# Fitting a nanobody to a Vibrionaceae Hpt domain

A phenylalanine sat at the centre of the binding site, on a helical surface where hydrophobic side chains lay among glutamates. The target was an Hpt domain-containing protein from Vibrionaceae, and the binder was a nanobody. All structures and binding effects described here were computed, and only experiments could confirm them.

Target sequence: MPELIQFYIIESKERVGIISKAEKEKDFQTLEFETHTLGSSALTLGNIALSAISREIELHCMQQQFDEALEKSALLPDIASKSFSALETRNAQGFTK

Starting nanobody: EVQLLESGGGEVQPGGSLRLSCAASGFTDRRALMSWYRQAPGKQREWVSVISYSGDPQYAESVKGRFTISRDNAKNTLYLQMSSLRAEDTAVYYCAKIDRVGGLYYPSYWGQGTLVTVKP

Predicted complex (target, then binder):
């Protein structure tokens, strides 16, 4: 499905917003759930950096390392933005050649 | 339980405008992506546009700059404002709900479609 990249980017941008809100509110249940979901989609679409940080945050939540989870969550929006921009650029050029 | 009903189709001259609506109900995941697709005679159904719950849109290159997708979450309604219409925009337009299953995104529910005809 050629539109799969667009669906991933647009839904994941919204999920990053939910994660940022959860970080500010110290809502670790939401943080764990949303980073799990983002990590899964990112991995499937080859967004390795975003998948890696999402998995790291999820694991910190699972291990009740909440200060570490919050610290990493603060880095996620910038990593996500760069990852999405790279995918948008490659998708616009096609994946031929 | 998910129901999608498109309206607003009709005949229009080249360069004209139409606004399509999609009344949606029965969502258990109200944050779902909503999308428009179209199917021209003799062609496969193709993606047109998608919008997130917060209102962030994406467009197929062929309609970018001419079509605007929007949604009213309070009315659970999706819109497509079409302008600068061309003959190649003639198609049945479908509203779709996009579900996420196992890390992937699928148009899992469709409306019945509304016909847009751009005439010479």
């Amino acid at each position: 499905m050629p539109e799969l990249i667009q669906f991933y980017i647009i839904e994941s941008k919204e999920r990053v917003g939910i994660i940022s809100k959860a970080e500010k509110e110290k809502d670790f249940q939401t943080l764990e759930f949303e980073t799990h979901t983002l990590g899964s989609s990112a991995l499937t679409l080859g967004n390795i950096a975003l998948s890696a940080i999402s998995r790291e945050i999820e694991l910190h939540c699972m291990q009740q390392q909440f200060d570490e989870a919050l610290e990493k969550s603060a880095l996620l929006p910038d990593i996500a933005s760069k990852s999405f921009s790279a995918l948008e650029t490659r998708n616009a050029q096609g994946f031929t050649k | 339980e998910v129901q999608l009903l498109e309206s607003g189709g009709g005949e229009v001259q080249p360069g004209g405008s139409l606004r399509l609506s999609c009344a949606a109900s029965g969502f258990t995941d109200r944050r779902a992506l909503m999308s428009w697709y179209r199917q021209a005679p003799g062609k496969q159904r193709e993606w047109v546009s998608v919008i997130s719950y917060s209102g962030d849109p994406q467009y197929a290159e062929s309609v970018k700059g001419r079509f605007t997708i929007s949604r009213d979450n309070a009315k659970n309604t999706l819109y497509l404002q079409m302008s600068s219409l061309r003959a190649e925009d003639t198609a049945v337009y479908y509203c779709a709900k996009i579900d996420r299953v196992g890390g992937l995104y699928y148009p899992s529910y469709w409306g019945q479609g509304t016909l847009v005809t751009v005439k010479p």

Numbering runs sequentially along each chain, without an antibody scheme. In the starting model, that phenylalanine, target F7, was surrounded by binder L33, W47, V50, I98 and Y105. Each mutant was built on the best design so far, the incumbent, and compared with it.

Mutant 1. R31L+L33R changed CDR1, where R31 formed a salt bridge with target E14 and L33 lay against target F7, I10 and E11. The result was a large predicted loss. No reliable binding pose emerged. Removing the salt bridge or burying a charge beside F7 could each have been responsible.

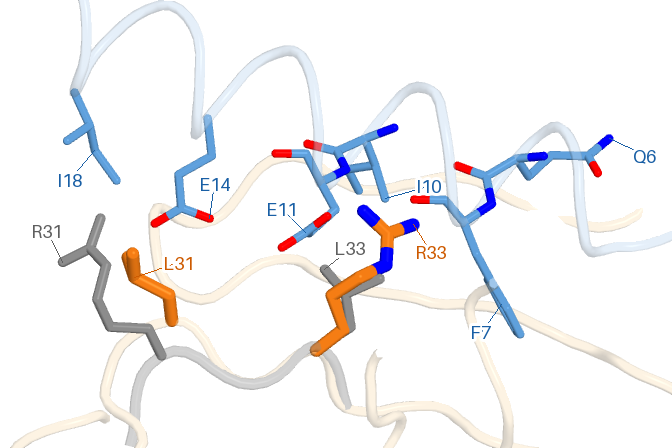
R31L+L33R overlaid on the incumbent's pose near target F7, I10, E11 and E14, with old side chains gray, new ones orange and target residues blue. Here and below, any dashes link polar atoms that lie close in one sampled model; a bond that most other predictions lack is treated as absent in the text.

Mutant 2. S52W replaced a CDR2 serine that touched target I10. The modelled interaction became far weaker. The nanobody could not be placed with confidence, perhaps because tryptophan needed more room than the helix allowed.

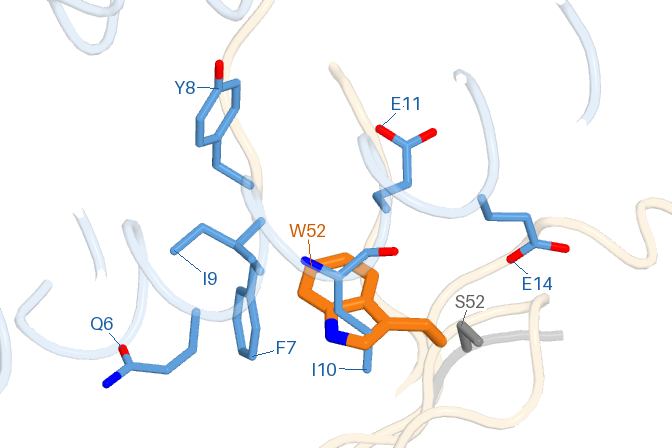
S52W overlaid on the incumbent's pose near target I10, E11 and E14.

Mutant 3. L104V+Y105T shortened CDR3 side chains: L104 touched target L4 and T44, while Y105 lay against target L4, F7 and Y8 and hydrogen-bonded to E11. The pair was predicted to be tolerated, but was not kept. Both new residues only grazed the target, so the contacts did not explain the lack of a penalty.

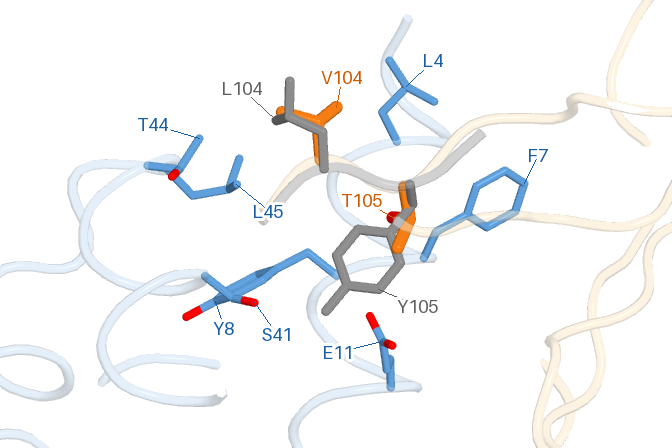
L104V+Y105T with target L4, F7, Y8, E11 and T44.

Mutant 4. S54D altered a CDR2 serine that just reached target E14. It ranked lower. Its pose was uncertain, but repulsion between the aspartate and E14 was a plausible cause.

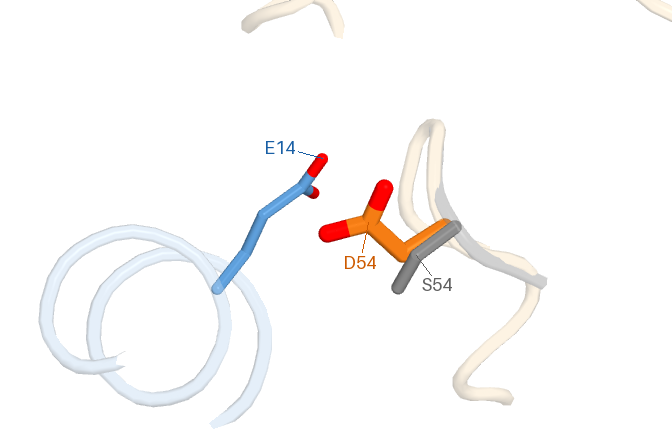
S54D overlaid on the incumbent's pose beside target E14.

Mutant 5. S52E put glutamate in place of the serine against target I10. It was predicted to be very damaging, and gave no dependable pose. As with tryptophan, size may have mattered, here compounded by negative charge near target E11 and E14.

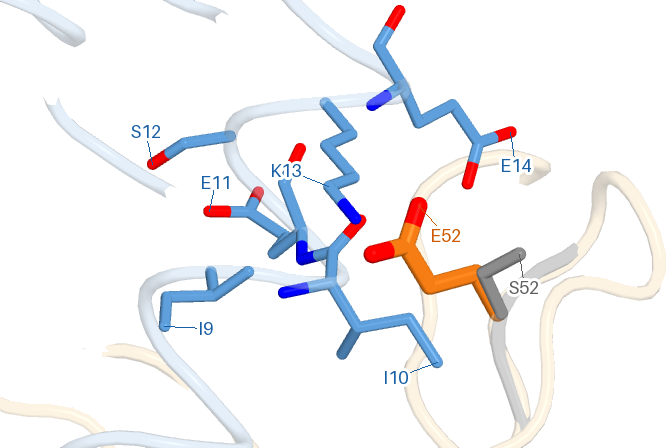
S52E overlaid on the incumbent's pose near target I10, E11 and E14.

Mutant 6. Q58S shortened a CDR2 glutamine resting on target I10. It brought a predicted gain and became the incumbent. The serine hydrogen-bonded to target Q6, suggesting that a short polar group suited this edge of the hydrophobic patch.

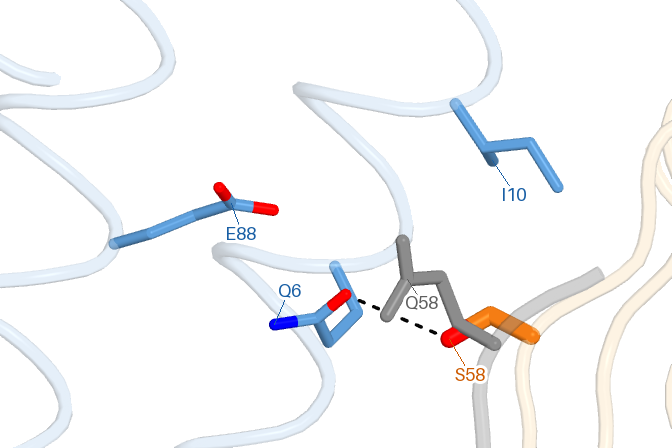
Q58S with target Q6 and I10.

Mutant 7. D56E lengthened an acidic CDR2 residue that touched target I10. It was predicted to be harmless, and the incumbent stayed. Glutamate kept the same contact and charge, apparently adding nothing useful.

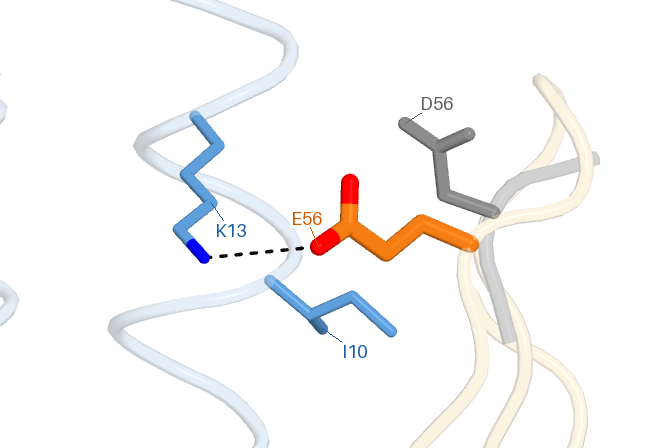
D56E with target I10 and K13.

Mutant 8. D56Y exchanged the same aspartate beside target I10 for an aromatic ring. The modelled interaction grew stronger, and Y56 was carried forward with S58. The tyrosine lay against target K13 and E14, binder S52 shifted from I10 to E14, and binder S54 gained a hydrogen bond to E14. Broader packing and the removal of an acid near E14 probably both helped.

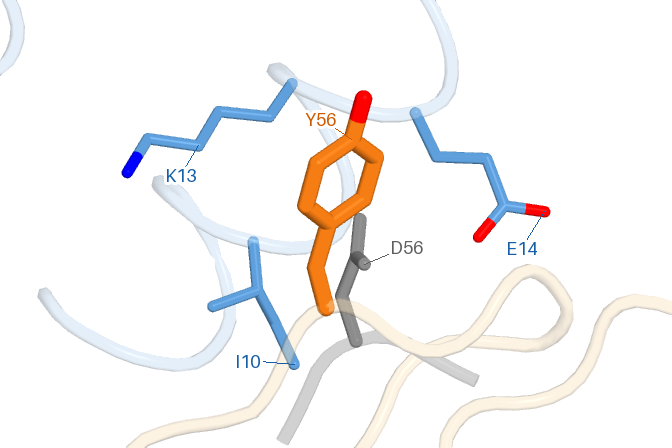
D56Y with target I10, K13 and E14.

Mutant 9. R31N+S52N replaced an arginine now paired with target E34, close to target R15, and a serine now hydrogen-bonded to target E14. The mutant ranked lower. N31 made only faint contact, N52 bonded to the backbone of target I10, and binder Y56 traded its packing on E14 for a hydrogen bond to target K13. A looser hold on E14 may have mattered, as may the lost salt bridge.

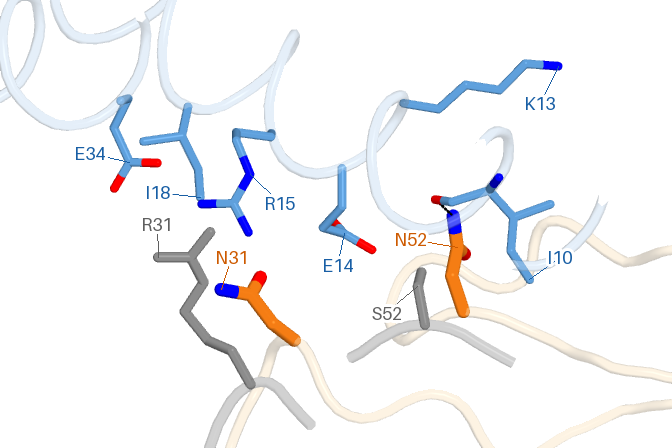
R31N+S52N with target I10, E14, R15 and E34.

Mutant 10. V50L enlarged a CDR2 valine seated against target F7 and I10. It was predicted to be harmful. Leucine kept those contacts, but binder L33 lost its own with both residues, as though crowded out.

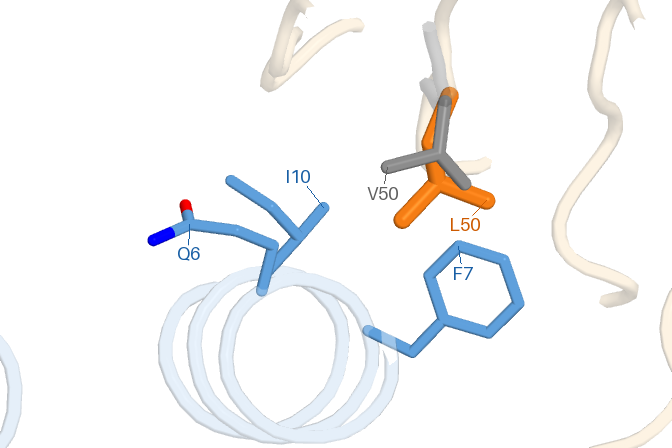
V50L with target Q6, F7 and I10.

Mutant 11. G103E+L104V changed a CDR3 glycine that skimmed target S40, S41, T44 and L45, and the leucine touching target L4 and T44. It ranked about level and was not adopted. E103 hydrogen-bonded to S41 and touched T44, while V104 had no consistent contact and binder R100 lost its bond to the backbone of target T37. Gains and losses may have cancelled.

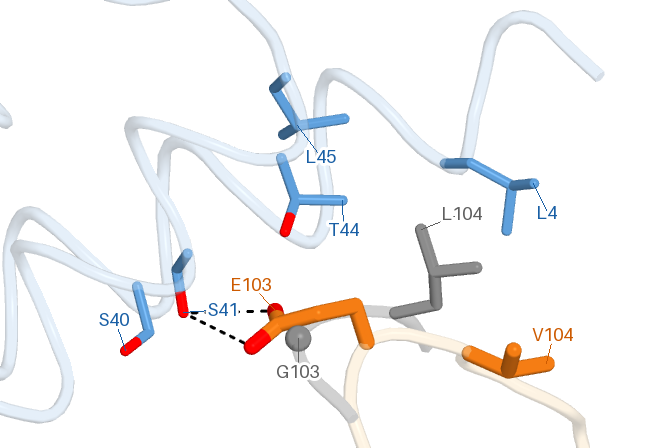
G103E+L104V with target L4, S41 and T44.

Mutant 12. S35Y placed a ring where a CDR1 serine scarcely reached target F7. A large predicted loss followed. The tyrosine did meet F7, but binder L33 and V50 both lost contact with target I10, suggesting that the bulk disturbed the existing fit.

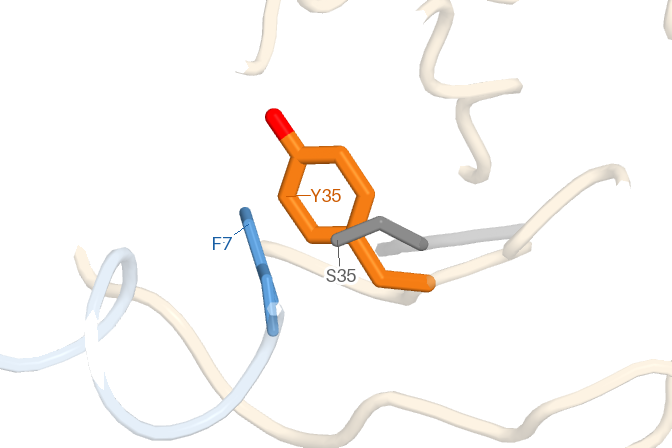
S35Y with target F7.

Mutant 13. L33I+S58R altered the leucine against target F7, I10 and E11 and the serine bonded to target Q6. It ranked far lower, with no trustworthy pose. Isoleucine's different branching or arginine's length might have spoiled the fit, but their effects could not be separated.

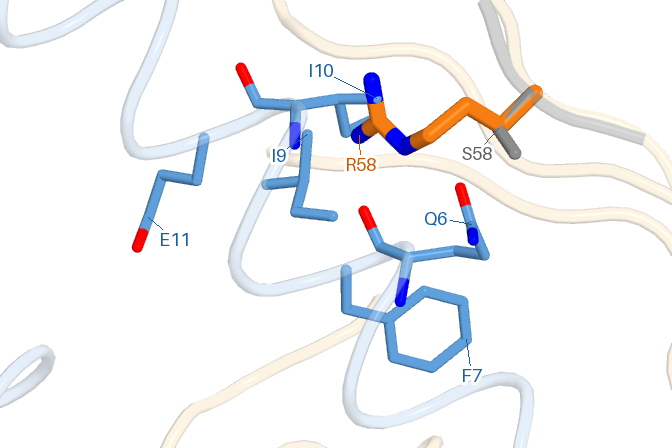
S58R overlaid on the incumbent's pose near target Q6, F7 and I10.

Mutant 14. L33Y+G103D changed that same leucine over target F7 and the glycine near target S41 and T44. The modelled interaction weakened sharply, and the binding arrangement was uncertain. Crowding by tyrosine seemed the likelier cause, since an acid at binder position 103 had been tolerated earlier, though neither substitution was tested alone.

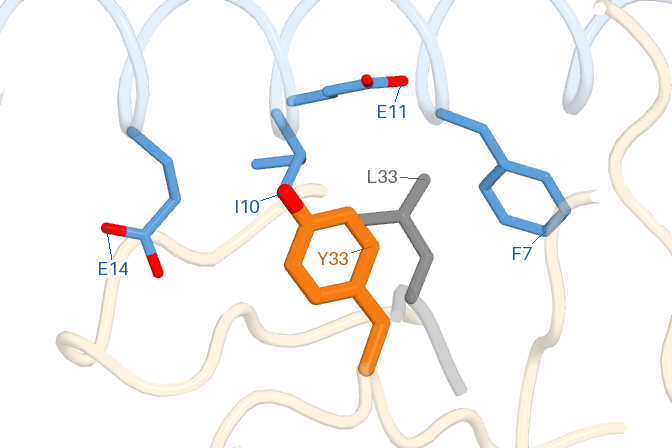
L33Y with target F7, I10, E11 and E14.

Mutant 15. G103I added a hydrophobic side chain where glycine brushed target S40, S41, T44 and L45. It was predicted to be neutral, leaving the incumbent in place. Isoleucine settled against S41, T44 and L45, but binder R100 lost its hydrogen bonds to target T37 and S41, which probably offset the new packing.

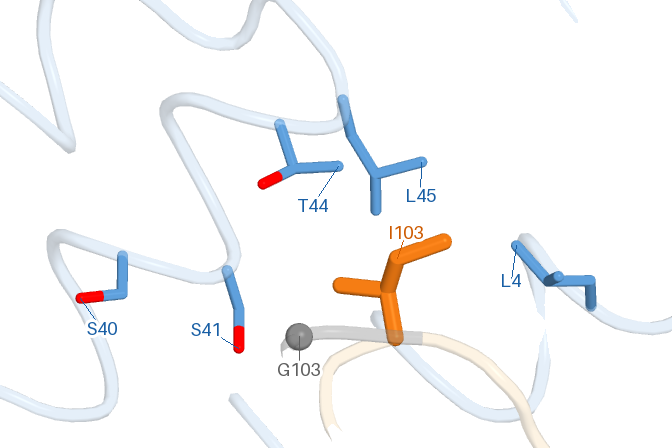
G103I with target S41, T44 and L45.

Mutant 16. Y56E+G103Y removed the ring against target K13 and E14 and added one at the glycine near target S41. The combination was predicted to be tolerated, but was not retained. E56 touched target I10, while Y103 spread over target H36, T37, S40 and S41, hydrogen-bonding to H36 and, through its backbone, to S41. These contacts may have compensated for losing Y56.

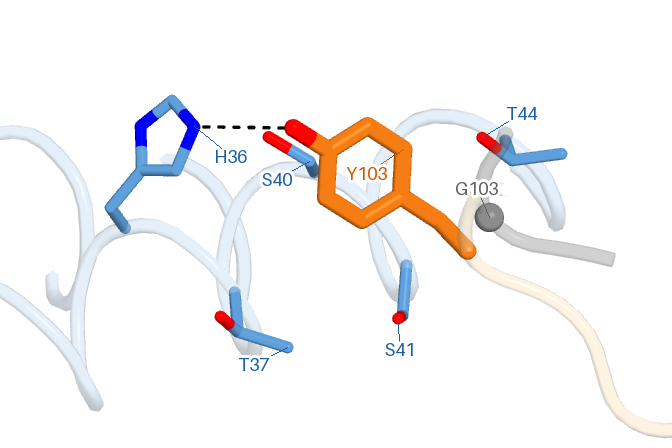
G103Y with target H36, T37, S40 and S41.

Mutant 17. S52R+S54Y enlarged the serines that hydrogen-bonded to target E14. It was predicted to be highly damaging. No convincing pose was found. Although arginine complements glutamate in charge, there was probably too little space for one or both new side chains.

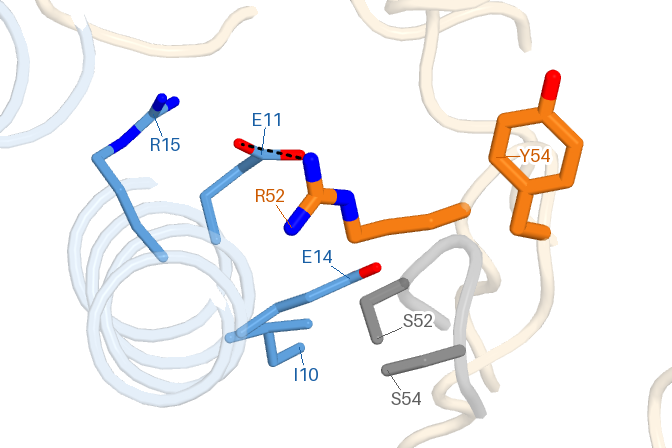
S52R+S54Y overlaid on the incumbent's pose near target I10, E11, E14 and R15.

Mutant 18. Y53H+P57S changed a CDR2 tyrosine whose backbone bonded to target E14 and a proline that grazed target I10. The pair was predicted to be advantageous and became the incumbent. Both positions kept their contacts, while binder S58 gained packing on I10 and binder L33 lost it. The contacts offered no clear explanation, though the loop may have settled more comfortably.

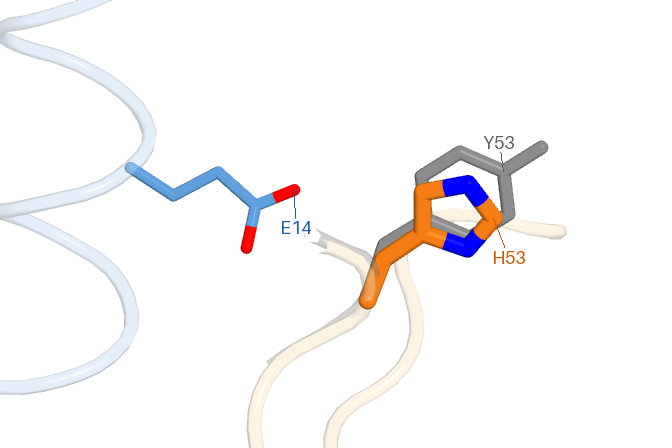
Y53H with target E14.

Mutant 19. V50M lengthened the valine that now touched only target F7. It ranked far lower. Methionine reached target I10 as well as F7, yet, like leucine, it was probably too large for this position.

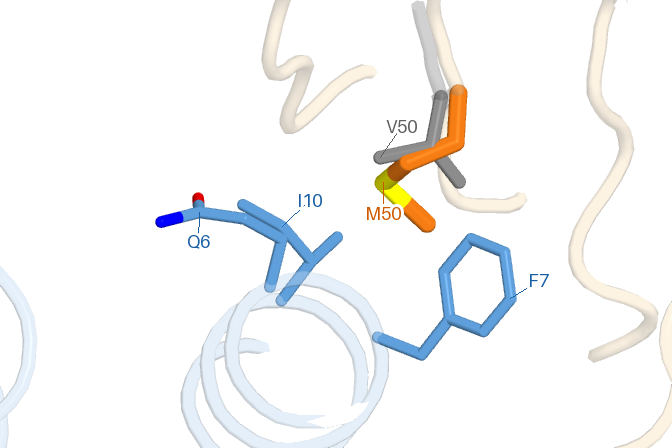
V50M with target Q6, F7 and I10.

The best design overall was mutant 18, carrying Y53H+D56Y+P57S+Q58S, all in CDR2. It ranked far higher than the start, and its interface was predicted with moderate confidence.

Final nanobody: EVQLLESGGGEVQPGGSLRLSCAASGFTDRRALMSWYRQAPGKQREWVSVISHSGYSSYAESVKGRFTISRDNAKNTLYLQMSSLRAEDTAVYYCAKIDRVGGLYYPSYWGQGTLVTVKP

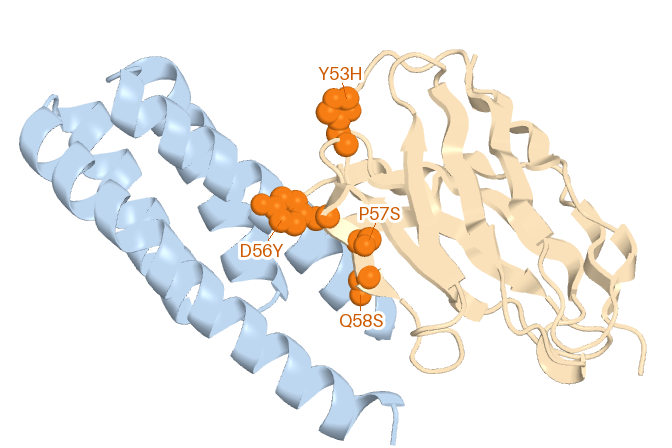
The final complex, with the target pale blue, the binder pale orange and side chains that differ from the start as orange spheres.

The predictions favored a snug hydrophobic seat for target F7, built from binder L33, Y37, W47, V50 and I98. Extra bulk at binder positions 35 and 50 was harmful, as was every mutant that replaced L33, although each of those carried another substitution. Binder positions 103 to 105 were more forgiving, but changes there brought no net gain.

Around target E14, the predictions favored small hydrogen-bonding serines at binder positions 52 and 54, tyrosine at 56, and H53 together with S57. Beside target Q6, they favored serine at binder position 58. They argued against large residues at 52, an acid at 54, and adding bulk near F7 merely to make more contact.